# Mutational analysis of a minibinder against a bacterial MPN domain-containing protein

Target sequence: MRIQRAESPARLNGHEAARRFFAQCLSEPGASTQERLWVAHLDQEARCMQLSSHDGGVGEVEMPVRDIIRDAARLGSAGVVLAHNHPSGDARPSEADCRATRRLALAAEAIDLMVVDHLIFGDSDCTSLRRMGLL

Starting binder sequence: NREPVYAGMTPAEQPEDRRLERILGLARELVQEPVDADRRAGAGDPWVRELVRLADLATAANEKGDLRSTAAYLKEIVLLLGAR

This is the structural model for those sequences.
């Protein structure tokens, strides 16, 4: 599990801004060979205060709910945007992706943290759980 | 133009009792994971005992319809889960 800080204050105030932000993360060498979860912690203005990443095994990323909550409490995050890749190239969310994201969102409600969206990257496309009505 | 969800960082309004009931259900599921791990390890971890204590208090408060206490216990549970 790794934590990275954002290089500069990016503003993730819309789907396209978020997609571009995470597309850059996924263009790094080695980033697309395994499932990896990226978590961008946002302030009230949707500026990224911290970017974290969490490695997964081949196939499935486990949602690190405890780590996300800990970081959000320390940072005072207003929201988080999640992103992960499917090495298969298929950007469609799995049932497990949806369940894990909804579980995070429900826990986050207890501390007034908004799970803004969860983006999934395939070979050439990106889906949004929020835009699909799955979050 | 921003999408409405990204523009609105405040939680959507919902009946508090329904919101707390859903959070309580999830909190108990999340607490069960470390409880099971602690039992398998035989560790007797005080952190796990505190999670269980808070979950029982949240459950009892919710059964009484004490929404303020329920919410406070749920917040403590979630923060404690993140502290480890």
């Amino acid at each position: 599990m790794r934590i990275q800080r954002a290089e500069s204050p990016a503003r993730l105030n819309g789907h396209e801004a978020a997609r571009r932000f995470f597309a850059q993360c996924l263009s790094e060498p080695g980033a697309s060979t395994q499932e990896r979860l990226w978590v961008a912690h946002l302030d009230q203005e949707a500026r990224c205060m911290q970017l974290s990443s969490h490695d997964g095994g081949v196939g499935e990323v486990e949602m690190p709910v405890r780590d996300i909550i800990r970081d959000a409490a320390r940072l005072g995050s207003a929201g988080v945007v999640l992103a992960h890749n499917h090495p298969s190239g298929d950007a469609r969310p799995s049932e497990a992706d949806c369940r894990a994201t909804r579980r995070l969102a429900l826990a986050a409600e207890a501390i007034d943290l908004m799970v803004v969206d969860h983006l999934i990257f395939g070979d050439s496309d990106c889906t949004s759980l929020r835009r699909m009505g799955l979050l | 133009n921003r999408e409405p969800v990204y523009a609105g960082m405040t939680p959507a309004e919902q009946p508090e009792d329904r919101r707390l009931e859903r959070i309580l259900g999830l909190a108990r599921e999340l607490v069960q994971e470390p409880v099971d791990a602690d039992r398998r390890a035989g560790a007797g971890d005080p952190w796990v005992r505190e999670l269980v204590r808070l979950a029982d208090l949240a459950t009892a408060a919710n059964e009484k319809g004490d929404l303020r206490s329920t919410a406070a216990y749920l917040k403590e549970i979630v923060l404690l889960l993140g502290a480890r």

The target was a bacterial MPN domain-containing protein, possibly a single domain of it, and the binder was an 84-residue helical minibinder. All structures and outcomes described here were predicted by computation, and none was measured.

The site included a target helix bearing the nonpolar Leu106, Ala107, Ala110 and Ile111 alongside the charged Arg103 and Glu109. The binder's first and third helices lay against it, with the third also reaching target Arg66 and Ile69. The binder's N-terminal loop covered a further patch around target His15, Val116 and Asp117. Each candidate was made from the current lead, initially the starting design, and compared with it.

## 1. Histidine in place of Leu79

Leu79, in the binder's third helix, rested against target Ile111. Histidine here was predicted to be deleterious, and the mutation was dropped. The candidate could not be placed reliably on the target. A polar imidazole is probably a poorer partner than leucine for an aliphatic side chain.

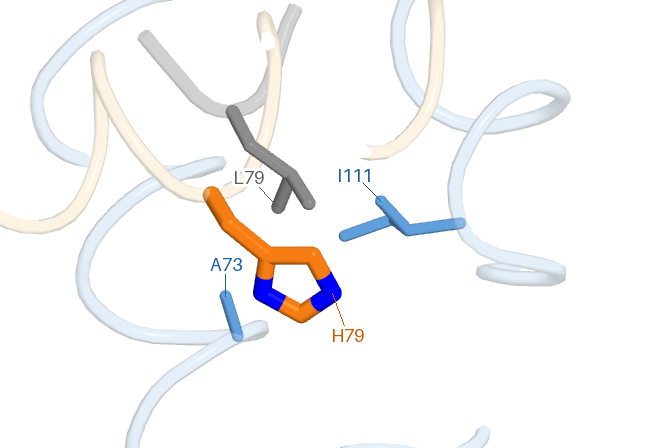
Histidine in place of Leu79 near target Ala73 and Ile111, with the old side chain gray, the new one orange and target residues blue. Throughout, dashed lines are the polar contacts of just the one model drawn; the description keeps to bonds found in a majority of the models.

## 2. Aspartate in place of Arg2 and arginine in place of Ile23

Binder Arg2, in the loop, grazed target Asn13, while Ile23 in the first helix lay against target Leu106, Glu109 and Ala110. The predicted effect was strongly negative, leaving the current lead unchanged. No dependable binding mode emerged. A long, charged arginine may fit poorly beside Leu106 and Ala110, although the two mutations were not separated.

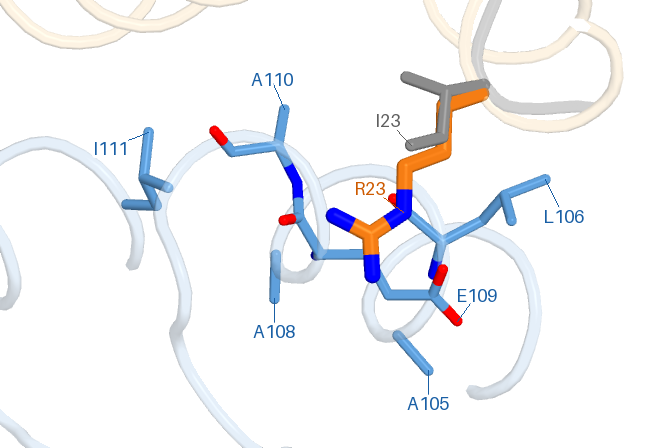
Arginine in place of Ile23, overlaid on the earlier pose, with target Leu106, Glu109 and Ala110.

## 3. Isoleucine in place of Lys75

Lys75 of the third helix made only marginal contact with target Ala110 and Ile111. Isoleucine was predicted to be highly deleterious and was not kept. The binder's placement became uncertain. The contacts do not explain this loss, since a nonpolar residue might have been expected to suit those neighbors.

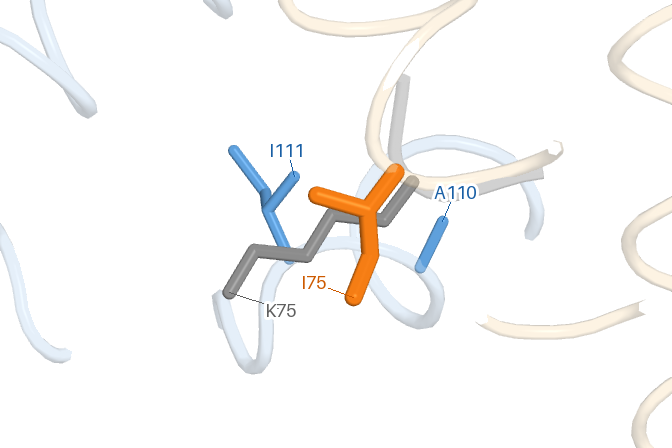
Isoleucine in place of Lys75, overlaid on the earlier pose, beside target Ala110 and Ile111.

## 4. Valine in place of Ala27

Ala27, in the first helix, had no consistent contact with the target. Valine had a large positive predicted effect, and this candidate became the current lead. Val27 made no consistent contact either, so the benefit was probably indirect. The larger side chain may have filled space within the binder and steadied the helices facing the target.

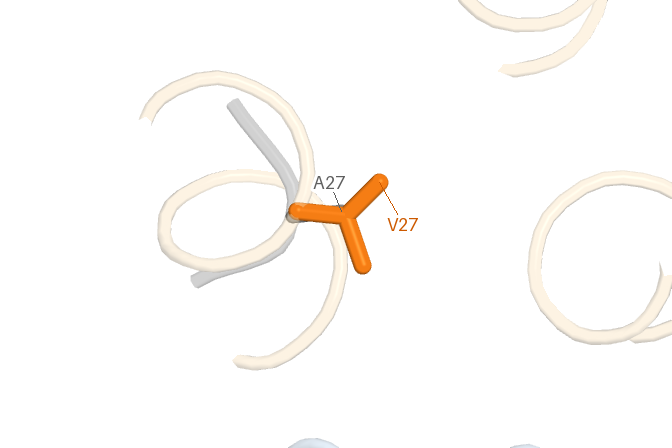
Valine in place of Ala27, with no target residue close enough to be drawn.

## 5. Histidine in place of Asn62 and threonine in place of Ile77

Neither Asn62 in the binder's second helix nor Ile77 in its third engaged the target persistently. Together the mutations were predicted to be beneficial, and both joined Val27 in the current lead. The new residues also lacked lasting target contacts, so the interface offers no explanation, and neither can be credited alone.

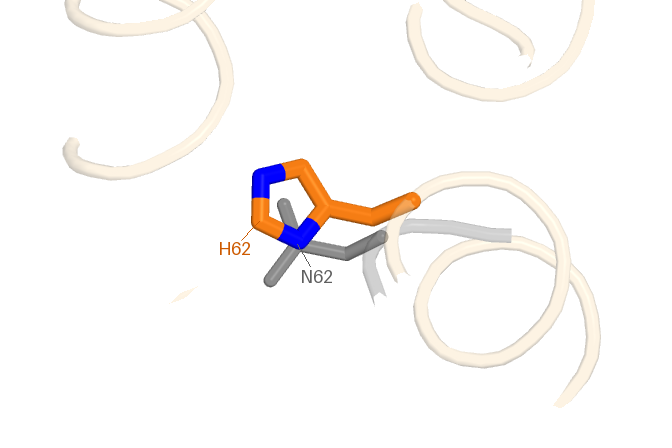
Histidine in place of Asn62, with no target residue within drawing range.

## 6. Lysine in place of Leu30

Leu30 of the first helix lightly touched target Arg103 and Ala107. The predicted effect of lysine was strongly negative, and leucine stayed. Lys30 brought a positive charge close to target Arg103. Repulsion is a likely cause, perhaps compounded by the loss of a nonpolar side chain.

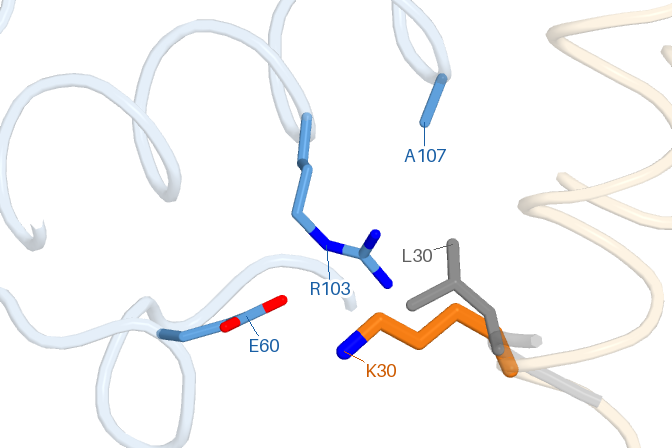
Lysine in place of Leu30, with target Glu60, Arg103 and Ala107.

## 7. Aspartate in place of Val78

Val78, in the third helix, sat among target Ile69, Ala110 and Ile111. Aspartate was predicted to be severely deleterious and was discarded. No reliable arrangement of the complex was obtained. Burying a carboxylate in this nonpolar patch would probably strip it of water without supplying a compensating partner.

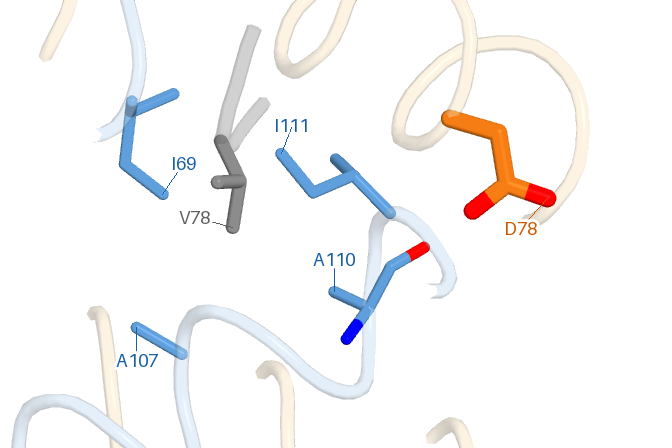
Aspartate in place of Val78, overlaid on the earlier pose, among target Ile69, Ala107, Ala110 and Ile111.

## 8. Alanine in place of Leu30 and aspartate in place of Leu74

Binder Leu30 brushed target Arg103 and Ala107, and Leu74 in the third helix just reached target Ala110. The pair had a large negative predicted effect, so the current lead stood. The candidate's position on the target was poorly defined. Removing two leucines and adding a charge may have disturbed the binder's helical packing, but each mutation's share is unknown.

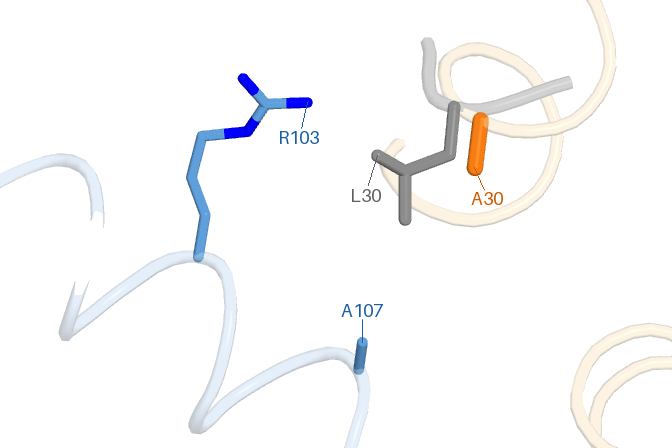
Alanine in place of Leu30, near target Arg103 and Ala107.

## 9. Alanine in place of Leu26

Leu26, in the first helix, pressed against target Arg103, Leu106 and Ala107. Alanine was predicted to be beneficial and was carried into the current lead.

Ala26 still contacted Arg103 and Leu106, and neighboring binder residues gained packing contacts: Val27 with target Ala107, Glu29 with target Arg103, and Leu30 with target Val65. The leucine may have acted as a spacer, so that a smaller residue let more of the helix settle against the target.

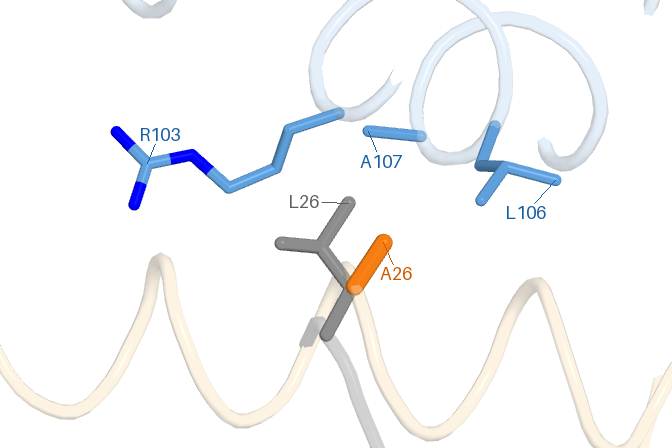
Alanine in place of Leu26, facing target Arg103, Leu106 and Ala107.

## 10. Lysine in place of Arg19 and aspartate in place of Leu81

In the current lead, Arg19 of the first helix formed a salt bridge with target Glu109, and Leu81 of the third skimmed target Arg66. The predicted effect was strongly negative, and neither mutation was retained.

Lys19 preserved the bridge, Asp81 formed one with target Arg66, and binder Glu3 and Glu33 gained bridges to target Arg131 and Arg66, respectively. However, binder Ala26 and Leu30 lost their packing against Arg103, as did Val27 against Ala107. Close seating of the first helix may matter more than added ion pairs, which often contribute little when exposed to water.

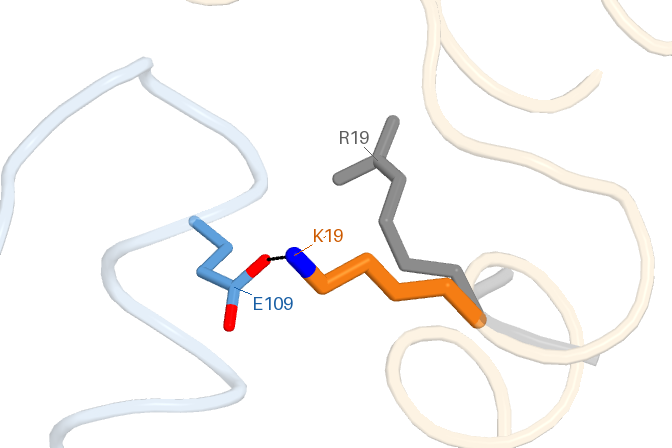
Lysine in place of Arg19, beside target Glu109.

## 11. Alanine in place of Val78

Binder Val78 was by now nestled against target Ile69, Ala107, Ala110 and Ile111. Shortening it to alanine was predicted to be deleterious, and valine remained.

Ala78 only grazed those residues. Binder Ile23 exchanged target Leu106 for Ala110, while Ala26 and Val27 lost their packing with target Arg103 and Ala107, respectively. Together with the aspartate result, this suggests that position 78 needs both nonpolar character and enough bulk to fill the patch.

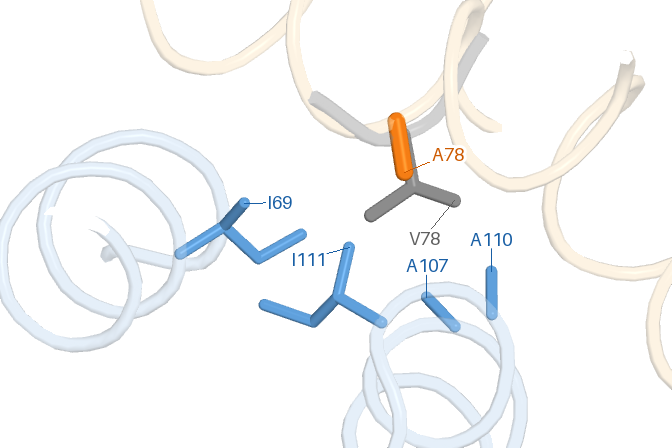
Alanine in place of Val78, with target Ile69, Ala107, Ala110 and Ile111.

## 12. Leucine in place of Tyr6 and glutamate in place of Ile23

Tyr6 in the binder's loop lay across target Gly14, His15, Ala18, Val116 and Asp117, while binder Ile23 contacted target Leu106 and Glu109. The combination was predicted to be neutral and was not adopted.

The binder shifted, and Leu6 had no stable target contact. Glu23 sat against the like-charged Glu109, which lost its salt bridge to binder Arg19, while binder Leu81 gained packing with target Arg66. The altered pose may have offset the losses, but the contacts do not clearly account for the result.

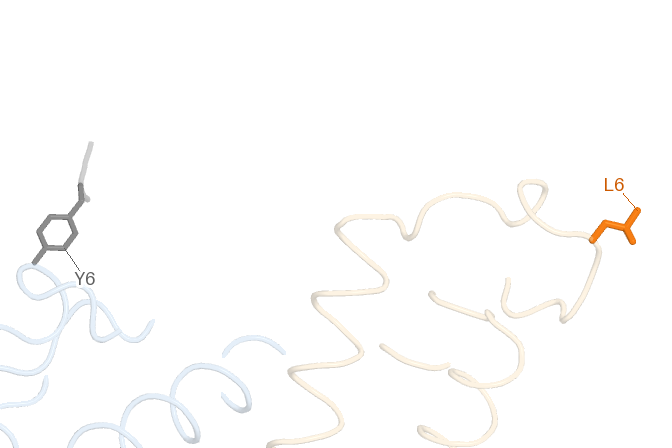
Leucine in place of Tyr6, with the old binder overlaid on the new pose and no target residue near enough to draw.

## 13. Methionine in place of Ile23 and glutamate in place of Leu30

Along the first helix, Ile23 met target Leu106 and Glu109, and Leu30 met target Val65 and Arg103. This candidate's predicted effect was negative, and it was set aside.

Met23 contacted Glu109 and Ala110 but not Leu106. Glu30 stayed against Val65 and formed a salt bridge with Arg103, while binder Glu33 lost its own bridge to that arginine and Val78 lost its packing with target Ala107. The new ion pair may merely have replaced an existing one at some cost in packing, though either mutation could be responsible.

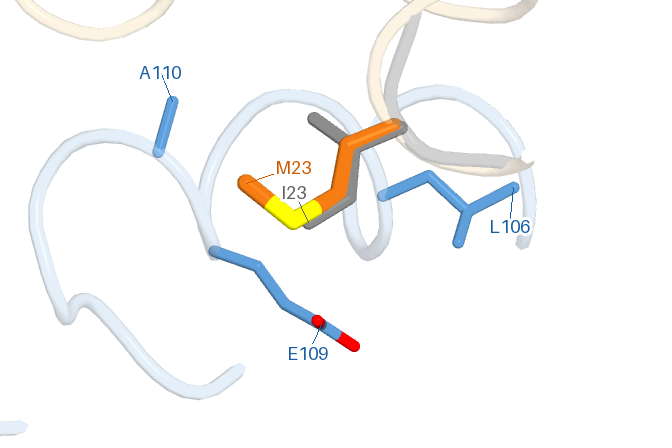
Methionine in place of Ile23, with target Leu106, Glu109 and Ala110.

## 14. Aspartate in place of Glu33

Glu33 of the first helix formed a salt bridge with target Arg103. Aspartate was predicted to be neutral, and the current lead was kept. The shorter side chain scarcely reached Arg103, while binder Glu3 and Val5 gained contacts with target His15 and Met114, respectively. The bridge may be dispensable because binder Glu29 also paired with Arg103.

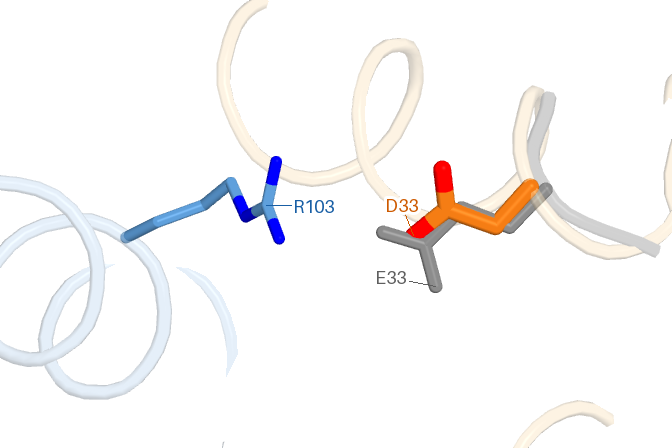
Aspartate in place of Glu33, near target Arg103.

## 15. Valine in place of Pro4

Pro4, in the binder's loop, had no persistent target contact. The predicted effect of valine was negligible, and proline was retained. Val4 made a glancing contact with target Val116, probably too slight to matter.

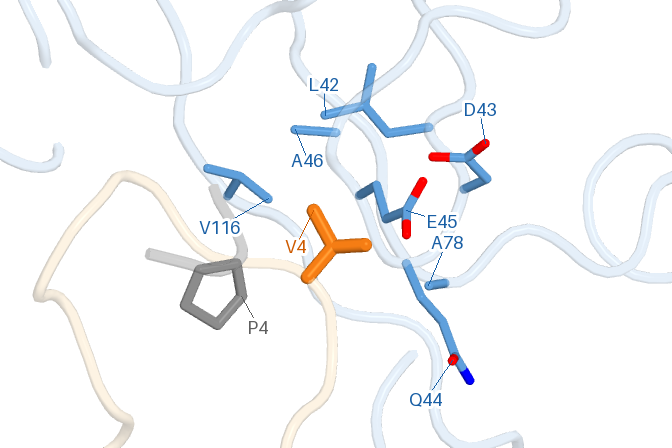
Valine in place of Pro4, with the old binder overlaid on the new pose, near target residues including Leu42, Asp43 and Val116.

## 16. Glutamine in place of Tyr6

Binder Tyr6 covered target Gly14, His15, Ala18, Val116 and Asp117. Glutamine was predicted to be neutral and was not taken forward. The binder moved, and Gln6 held no consistent contact. As in the candidate carrying leucine here, the tyrosine appeared replaceable despite its broad footprint, perhaps because another pose served about equally well.

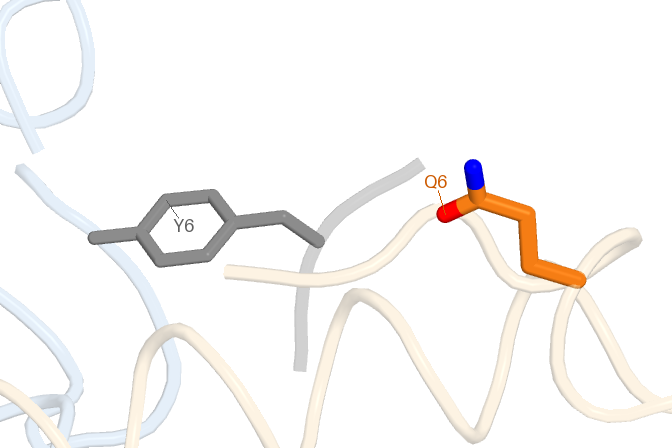
Glutamine in place of Tyr6, with the old binder overlaid on the new pose and no target residue close enough to show.

## The best design and what the predictions favor

Candidate 9 was the best design overall. It carried alanine in place of Leu26, valine in place of Ala27, histidine in place of Asn62 and threonine in place of Ile77. Their combined predicted effect relative to the start was strongly positive, and the interface was modelled with confidence.

Final binder sequence: NREPVYAGMTPAEQPEDRRLERILGAVRELVQEPVDADRRAGAGDPWVRELVRLADLATAAHEKGDLRSTAAYLKETVLLLGAR

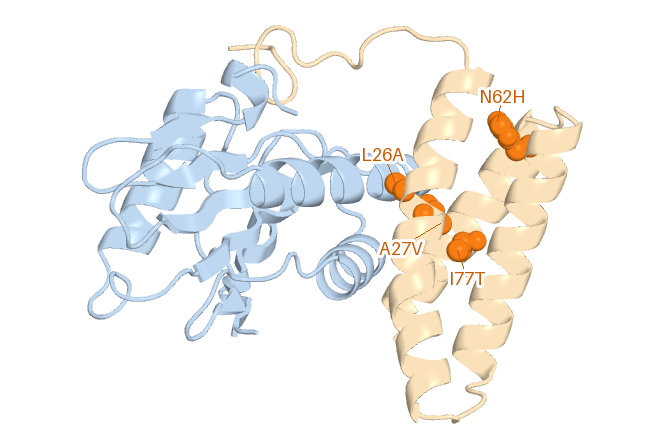
The whole final complex, with the target pale blue, the binder pale orange and side chains that differ from the start as orange spheres.

The predictions favor a close nonpolar fit around target Leu106, Ala107, Ala110 and Ile111, extending to Val65 and Ile69. On the binder's third helix, this means a nonpolar residue with the bulk of valine at position 78 and an aliphatic one such as leucine at 79. On the first helix, they favor a small residue at 26, valine at 27 and leucine at 30. Isoleucine is a reasonable choice at 23, although that position was only varied alongside others. Lys75 and the His62 and Thr77 pair were also favored, despite little or no target contact.

Around this center, binder Arg19 complemented target Glu109, and binder Glu29 and Glu33 complemented target Arg103, though the Glu33 bridge appeared dispensable. Binder loop positions 4 and 6 tolerated the substitutions tried. The predictions argue against polar or charged residues facing the nonpolar patch at target Ile111, a positive charge beside target Arg103, and extra salt bridges gained at the expense of close helix packing.